The target is a bacterial 2-amino-4-hydroxy-6-hydroxymethyldihydropteridine pyrophosphokinase.

Target sequence: MNKLVISIGSNSKDREWQVENCIKWLKSKLSGVSHSEIYNSAASNGKDPDYLNVVMKAKCRENFDEINKKLKDYESVCGRTPLSKQTGEIPMDLDIIIWNGEIVRERDFNQEYFQTGWQQLEK

Starting nanobody, numbered sequentially along the chain: QVQLVESGGGLVQPGRSLRLSCAASGYTRSISAMAWYRQAPGKQRELVASILDDGYTNYADSVKGRFTISRDNGKNTVYLQMNSLKPEDTAVYYCNVGPDNYWGQGTQVTVSS

Predicted structure:
Amino acid sequence: MNKLVISIGSNSKDREWQVENCIKWLKSKLSGVSHSEIYNSAASNGKDPDYLNVVMKAKCRENFDEINKKLKDYESVCGRTPLSKQTGEIPMDLDIIIWNGEIVRERDFNQEYFQTGWQQLEK
Amino acid sequence: QVQLVESGGGLVQPGRSLRLSCAASGYTRSISAMAWYRQAPGKQRELVASILDDGYTNYADSVKGRFTISRDNGKNTVYLQMNSLKPEDTAVYYCNVGPDNYWGQGTQVTVSS
């Protein structure tokens, strides 16, 4: 079993639904799931709408490329439109931050939007 | 070259049904994620339903219990069965394929008494 930590974020108008639905989907695909509460964060550029975020720990049988592809496929059909660049709305931002104990996205790891949720899960 | 063609739209009375189809051509491998979106006049395009290659489906709250997304991987086709149609379902419906983000030209659905 591989261990992963996932960052989940949405700043679209339906962001509550997007995050809740993503958690439901991930629970159906992954095992050993635990996750932070849903919390707010400011967009890093200071202009875009605020995010709702969750950090999730889980396990899977897939290798990194297999599970990452599934996450990106899910992300891709969550509602991005041609207008997304103009509104700054990201319906779903879904990334693996830690894989088998190794930080694979260090910039994201160091950001408040990840650390807030990650600190809830650290024991 | 990838093309997506929607069909099955039309004018119907409230409470009736329509079945939309979207055929994808030009793909050299299986399609992993497919979705239906809609855009009503004066509104932004919104997700209606999505289906992943493992069969996981997702629906907007406004259509749950009324709409069913399905796919035929042998034909690279996604369907949207729309039951119990309401005037608020009036929109142009678009097929989408991710993650490559290909879009069809849309098919009009009008629900009016």
């Amino acid at each position: 079993m591989n261990k992963l930590v996932i960052s989940i974020g949405s700043n679209s108008k339906d962001r509550e639904w997007q995050v809740e639905n993503c958690i439901k989907w991930l629970k159906s695909k992954l095992s050993g799931v635990s996750h932070s509460e849903i919390y707010n964060s400011a967009a890093s550029n200071g202009k875009d709408p605020d995010y709702l975020n969750v950090v999730m720990k889980a396990k899977c049988r897939e290798n990194f490329d297999e599970i990452n592809k599934k996450l990106k496929d899910y992300e891709s059909v969550c509602g991005r439109t041609p207008l997304s660049k103009q509104t700054g709305e990201i319906p779903m931002d879904l990334d693996i931050i830690i894989w088998n104990g190794e930080i694979v996205r260090e910039r994201d790891f160091n950001q408040e939007y990840f650390q807030t949720g990650w600190q809830q899960l650290e024991k | 070259q990838v093309q997506l063609v929607e069909s099955g739209g039309g004018l119907v009375q409230p409470g009736r049904s329509l079945r939309l189809s979207c055929a994808a051509s030009g793909y050299t491998r299986s399609i992993s994620a497919m979705a239906w979106y809609r855009q009503a006049p004066g509104k932004q395009r919104e997700l209606v339903a999505s289906i992943l290659d493992d069969g996981y489906t997702n629906y907007a709250d406004s259509v749950k219990g009324r709409f069913t997304i399905s796919r035929d991987n042998g034909k690279n086709t996604v369907y949207l069965q729309m039951n119990s149609l309401k005037p608020e379902d009036t929109a142009v419906y678009y097929c989408n394929v991710g993650p490559d983000n290909y879009w069809g030209q849309g098919t009009q659905v009008t629900v009016s008494s």

All structures and binding effects described here are computed, and however plausible, none has been measured.

## Variant 1: N96T

The binder's Asn96, in CDR3, lies at the edge of contact with Ser76 and Val77 of the target. Threonine here is predicted to destabilize the complex, so the starting design remains the reference, the best design so far. The variant yields no reliable pose. Such faint contacts do not explain the loss, although threonine's branch near the backbone may fit poorly.

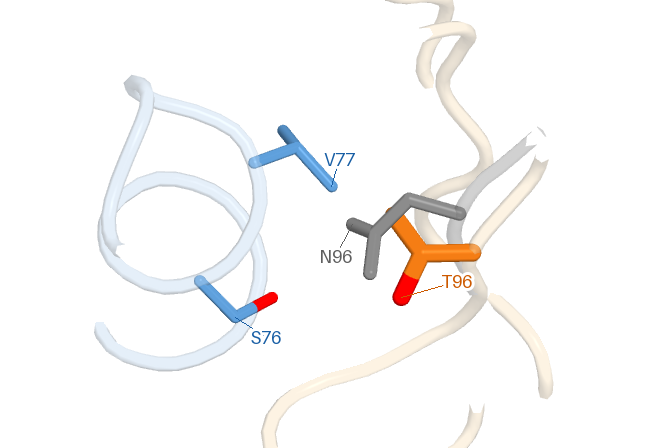
N96T beside target Ser76 and Val77, with the old side chain in gray, the new one in orange and target residues in blue. Throughout, dashed lines are the polar contacts of just the one model drawn; a bond that most other predictions lack is treated as absent in the text.

## Variant 2: S32G

Ser32, in the binder's CDR1, forms a hydrogen bond with target Asp73. The edit is predicted to stabilize the complex, and this variant becomes the reference.

Gly32 only grazes target Lys69 and Asp73, but contacts rearrange elsewhere. Binder Ser50 gains a hydrogen bond to the backbone of target Val77, against which binder Ala33 and Ala35 no longer pack. Binder Tyr37 moves its hydrogen bond from the backbone of target Gly79 to that of Arg80, and binder Leu47 meets Gly79. Glycine's small size and flexibility may let the nanobody settle in a way that outweighs the lost bond.

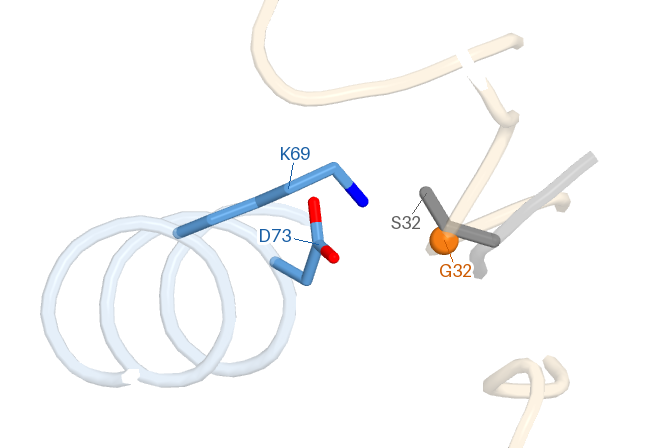
S32G with target Lys69 and Asp73.

## Variant 3: P99G

In CDR3 of the binder, Pro99 rests against target Lys72 and Asp73. With glycine in its place, the complex is predicted to be less stable, and the reference is kept. Gly99 merely brushes target Ser76, and a hydrogen bond between binder Tyr56 and target Asn21 disappears. Proline probably supplies both a packing surface and loop rigidity, neither of which glycine offers.

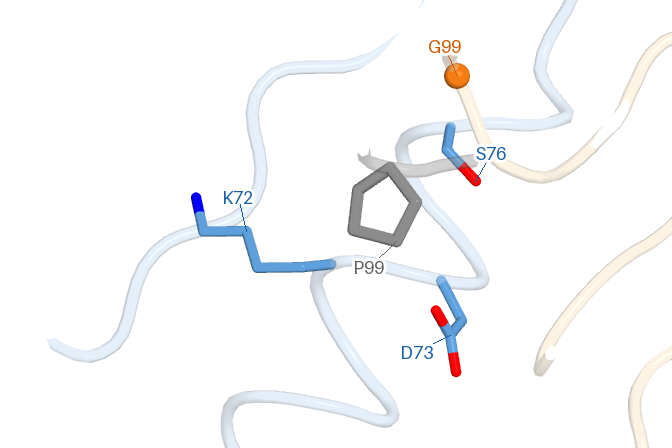
P99G with target Lys72, Asp73 and Ser76.

## Variant 4: A33I

The binder's Ala33, in CDR1, packs against target Asp73. Isoleucine is predicted to destabilize the complex markedly and is not retained. No dependable pose emerges, but a likely reason is that the side chain is too large for the space beside the target helix bearing Asp73.

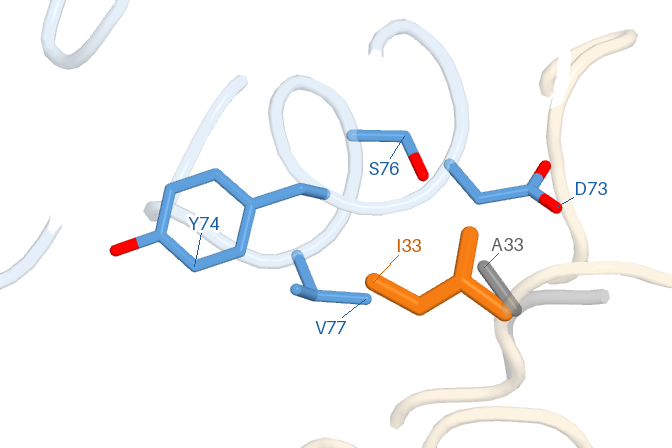
A33I laid onto the reference pose, with target Asp73, Tyr74, Ser76 and Val77.

## Variant 5: N58L

Asn58, in the binder's CDR2, makes only marginal contact with target Trp17 and Val77. A large stabilization of the complex is predicted for leucine, and the reference now carries S32G/N58L.

Leu58 packs against target Trp17 and Cys78. These nonpolar side chains plausibly suit leucine better than an amide, which is costly to strip of water without a hydrogen-bond partner. Binder Asn101 also takes up contact with target Pro82 as binder Trp103 loses it. The gain comes despite the loss of hydrogen bonds from binder Tyr37 and Tyr56 to target Arg80 and Asn21, respectively.

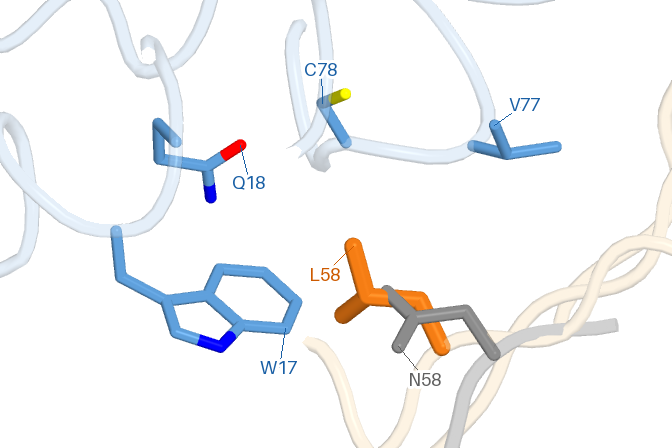
N58L with target Trp17, Gln18, Val77 and Cys78.

## Variant 6: I51P

The binder's Ile51, in CDR2, scarcely reaches target Val77. Proline is predicted to destabilize the complex severely, leaving the reference unchanged. The variant cannot be placed on the target with confidence. Since little direct contact is at stake, the cause may be structural: proline lacks a backbone NH and could distort the strand that positions binder Ser50 and Leu52.

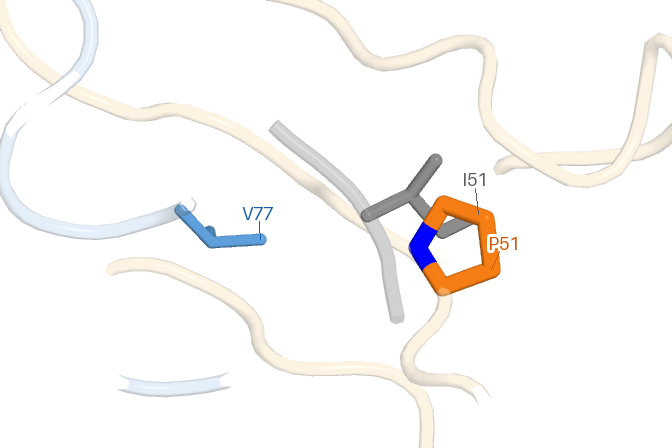
I51P with target Val77.

## Variant 7: Y56A

The ring of binder Tyr56, in CDR2, lies against target Trp25, Tyr74 and Val77. Trimming it to alanine is predicted to destabilize the complex greatly, and the edit is dropped. No convincing pose remains, presumably in part because a methyl group cannot cover this broad aromatic and aliphatic patch.

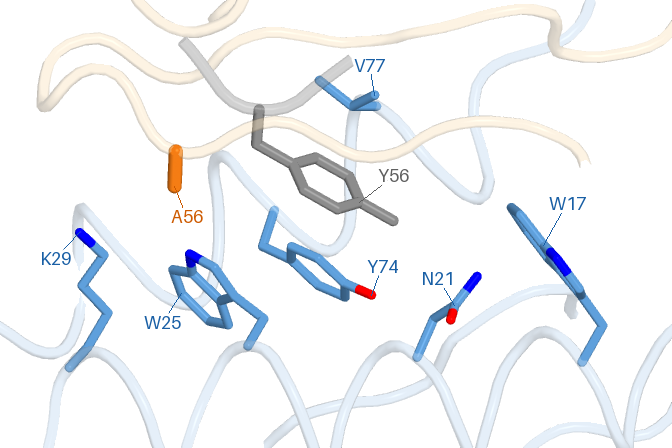
Y56A with target Trp17, Asn21, Trp25, Lys29, Tyr74 and Val77.

## Variant 8: G98N

Gly98, in the binder's CDR3, sits just within reach of target Asp73 and Ser76. The prediction for asparagine is a strongly destabilized complex, so glycine stays. The variant has no well-defined pose. There may be no room for this side chain, or the loop may need glycine's backbone freedom; the contacts do not distinguish the two.

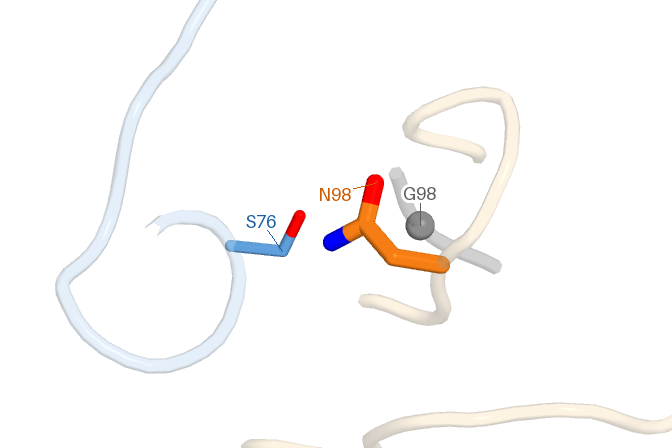
G98N with target Ser76.

## Variant 9: L52I

Leu52, in the binder's CDR2, nestles among target Trp25, Asp73, Tyr74 and Val77. Its isomer isoleucine is predicted to destabilize the complex and is not carried forward.

Ile52 keeps Trp25 and Tyr74 but loses Asp73 and Val77. Binder Ala33 and Ala35 regain contact with target Val77 and binder Tyr37 packs against target Gly79, while binder Asn101 leaves target Pro82. Because the two isomers are similar in size and hydrophobicity, shape is the likely difference.

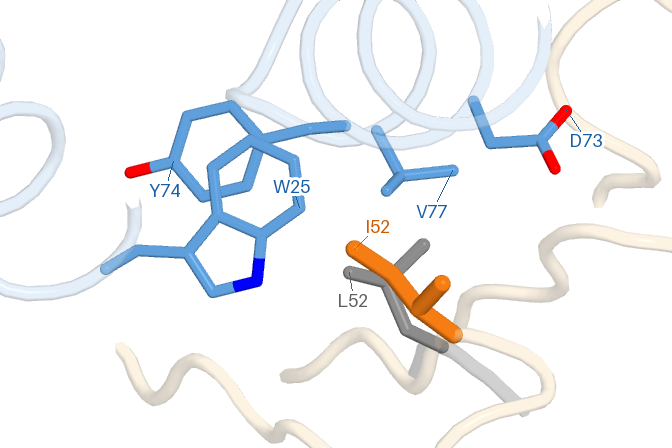
L52I with target Trp25, Asp73, Tyr74 and Val77.

## Variant 10: L52K

The same binder leucine, in contact with target Trp25, Asp73, Tyr74 and Val77, is replaced by lysine. This edit is predicted to destabilize the complex substantially, and the reference stands. No trustworthy pose is obtained. Although Asp73 could in principle pair with lysine, burying a charge in otherwise largely nonpolar surroundings probably costs too much.

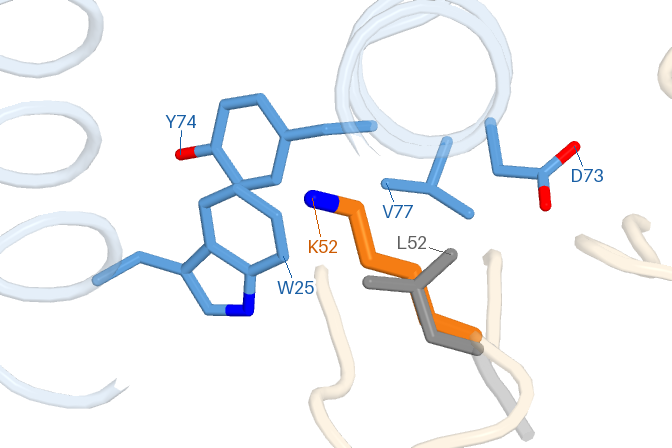
L52K laid onto the reference pose, with target Trp25, Asp73, Tyr74 and Val77.

## Variant 11: A33V

Binder Ala33, still packed against target Asp73, is changed to valine. The complex is predicted to be stabilized, making S32G/A33V/N58L the reference.

Val33 retains Asp73 and extends to target Ser76 and Val77. Binder Tyr56 recovers its hydrogen bond to target Asn21 and binder Leu58 reaches Val77, though binder Leu52 loses contact with target Tyr74. Valine seems to fill a space that alanine leaves open and that isoleucine, one carbon larger, overfills. Isoleucine was tested before N58L was present, however, so that comparison is indirect.

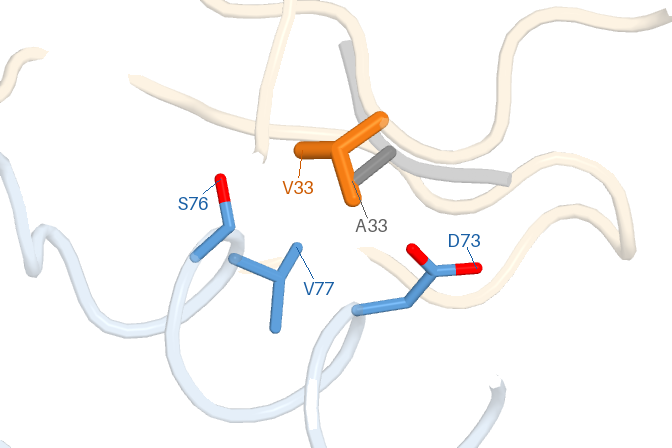
A33V with target Asp73, Ser76 and Val77.

## Variant 12: L52I

Isoleucine is introduced at binder position 52 again, now with Val33 present and with Leu52 touching target Trp25, Asp73 and Val77. The predicted destabilization of the complex is large, and leucine is kept. This time no credible pose is found. Binder Val33 contacts Asp73 and Val77 too, so it may leave less room to adjust to isoleucine's shape than alanine did.

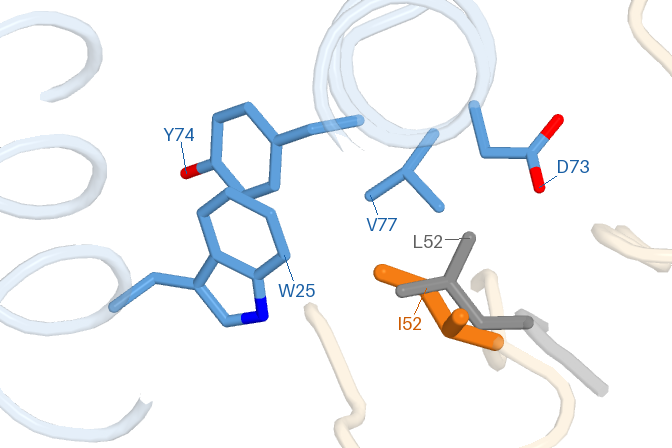
L52I in the Val33 background, with target Trp25, Asp73, Tyr74 and Val77.

## Variant 13: G32D

The binder's Gly32 lies in loose contact with target Lys69 and Asp73. Aspartate is predicted to destabilize the complex sharply and is not adopted. Asp32 forms a salt bridge with Lys69, but it also presses against Asp73, bringing negative charges together. Repulsion and the loss of glycine's compactness probably outweigh the new ion pair, consistent with glycine also being preferred to serine.

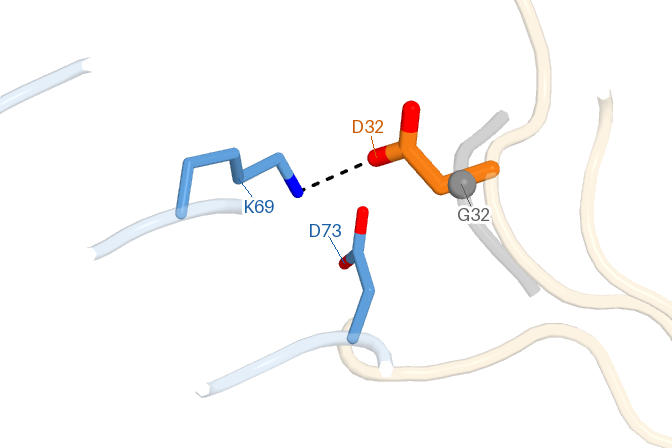
G32D with target Lys69 and Asp73.

## Variant 14: S50F

Ser50, in the binder's CDR2, packs against target Val77 and donates a hydrogen bond to its backbone. For phenylalanine, a much less stable complex is predicted, and the reference holds.

Phe50 contacts target Tyr74 and Val77, but the serine's hydrogen bond is gone and the pose shifts. Binder Val33 loses target Asp73 and Ser76. Binder Tyr37 leaves target Thr81, packs against Arg80 and bonds to the Val77 backbone, while binder Arg45 meets target Pro82. The ring appears to fit only by displacing the nanobody, and the new contacts do not compensate.

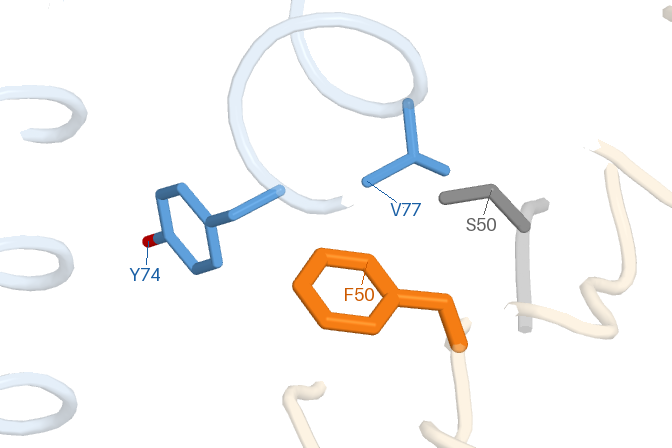
S50F with target Tyr74 and Val77.

## Variant 15: S50W

Binder Ser50, with its packing and backbone hydrogen bond to target Val77, is next exchanged for tryptophan. This is predicted to destabilize the complex heavily, so serine remains. The variant has no reliable pose. Together with phenylalanine, the result suggests that the gap against Val77 is too narrow for an aromatic ring.

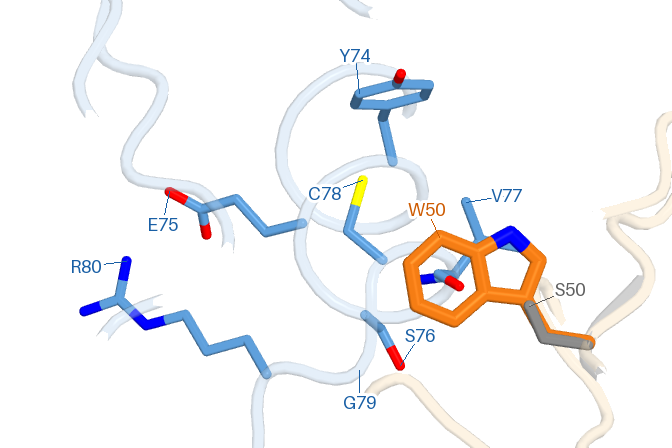
S50W laid onto the reference pose, with target residues Tyr74 through Arg80.

## Variant 16: Y56F

Binder Tyr56 now forms a hydrogen bond with target Asn21 while packing against Trp25, Tyr74 and Val77. Removing its hydroxyl is predicted to destabilize the complex considerably, and the edit is discarded. Phe56 keeps the same packing partners but cannot bond to Asn21, which points to the hydroxyl as important in this background. Alanine, tried when that bond was absent, suggests that the ring matters as well.

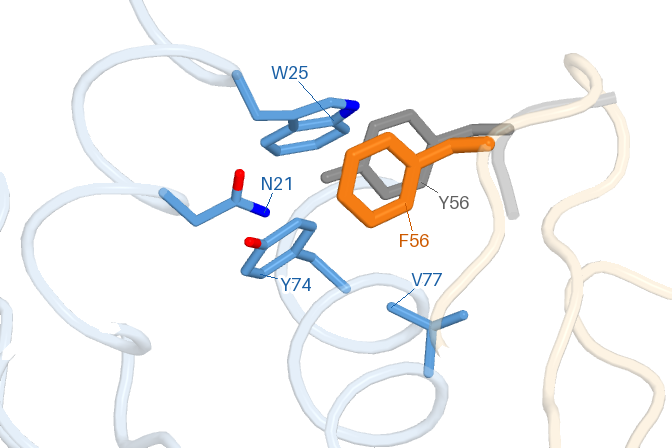
Y56F with target Asn21, Trp25, Tyr74 and Val77.

## Final design and target preferences

The best design overall carries S32G/A33V/N58L. It is predicted to form a far more stable complex than the starting nanobody, with a confidently modelled interface.

Final sequence: QVQLVESGGGLVQPGRSLRLSCAASGYTRSIGVMAWYRQAPGKQRELVASILDDGYTLYADSVKGRFTISRDNGKNTVYLQMNSLKPEDTAVYYCNVGPDNYWGQGTQVTVSS

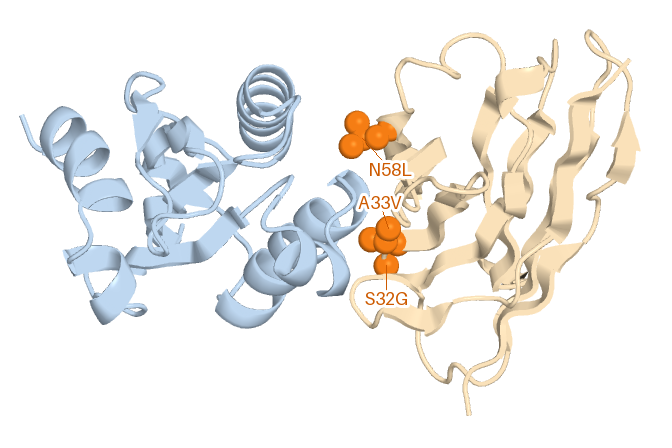
The final complex, with the target in pale blue, the binder in pale orange and side chains that differ from the start as orange spheres.

The predictions favor closely fitted side chains over the target's largely helical patch of Trp17, Trp25, Tyr74, Val77 and Cys78. The binder's CDR2 carries most of this interface, with leucine at 58 against Trp17 and Cys78, leucine at 52 against Trp25, and tyrosine at 56 providing both ring packing and a hydrogen bond to Asn21. A small serine at 50 reaches the backbone of target Val77. In CDR1, glycine at 32 and valine at 33 are favored beside target Asp73, and CDR3 fares better keeping Asn96, Gly98 and Pro99.

Binder Asp54 pairs with target Lys29, and binder Tyr37 and Asn101 touch target Thr81 and Pro82, but these positions are untested. So is binder Asp53, which remains close to the like charge of target Asp73.

The predictions disfavor aromatic bulk at binder position 50, proline at 51, isoleucine at 33 or 52, lysine at 52, and loss of the ring or hydroxyl at 56. They also weigh against aspartate at 32, where a salt bridge to target Lys69 comes with a close approach to Asp73.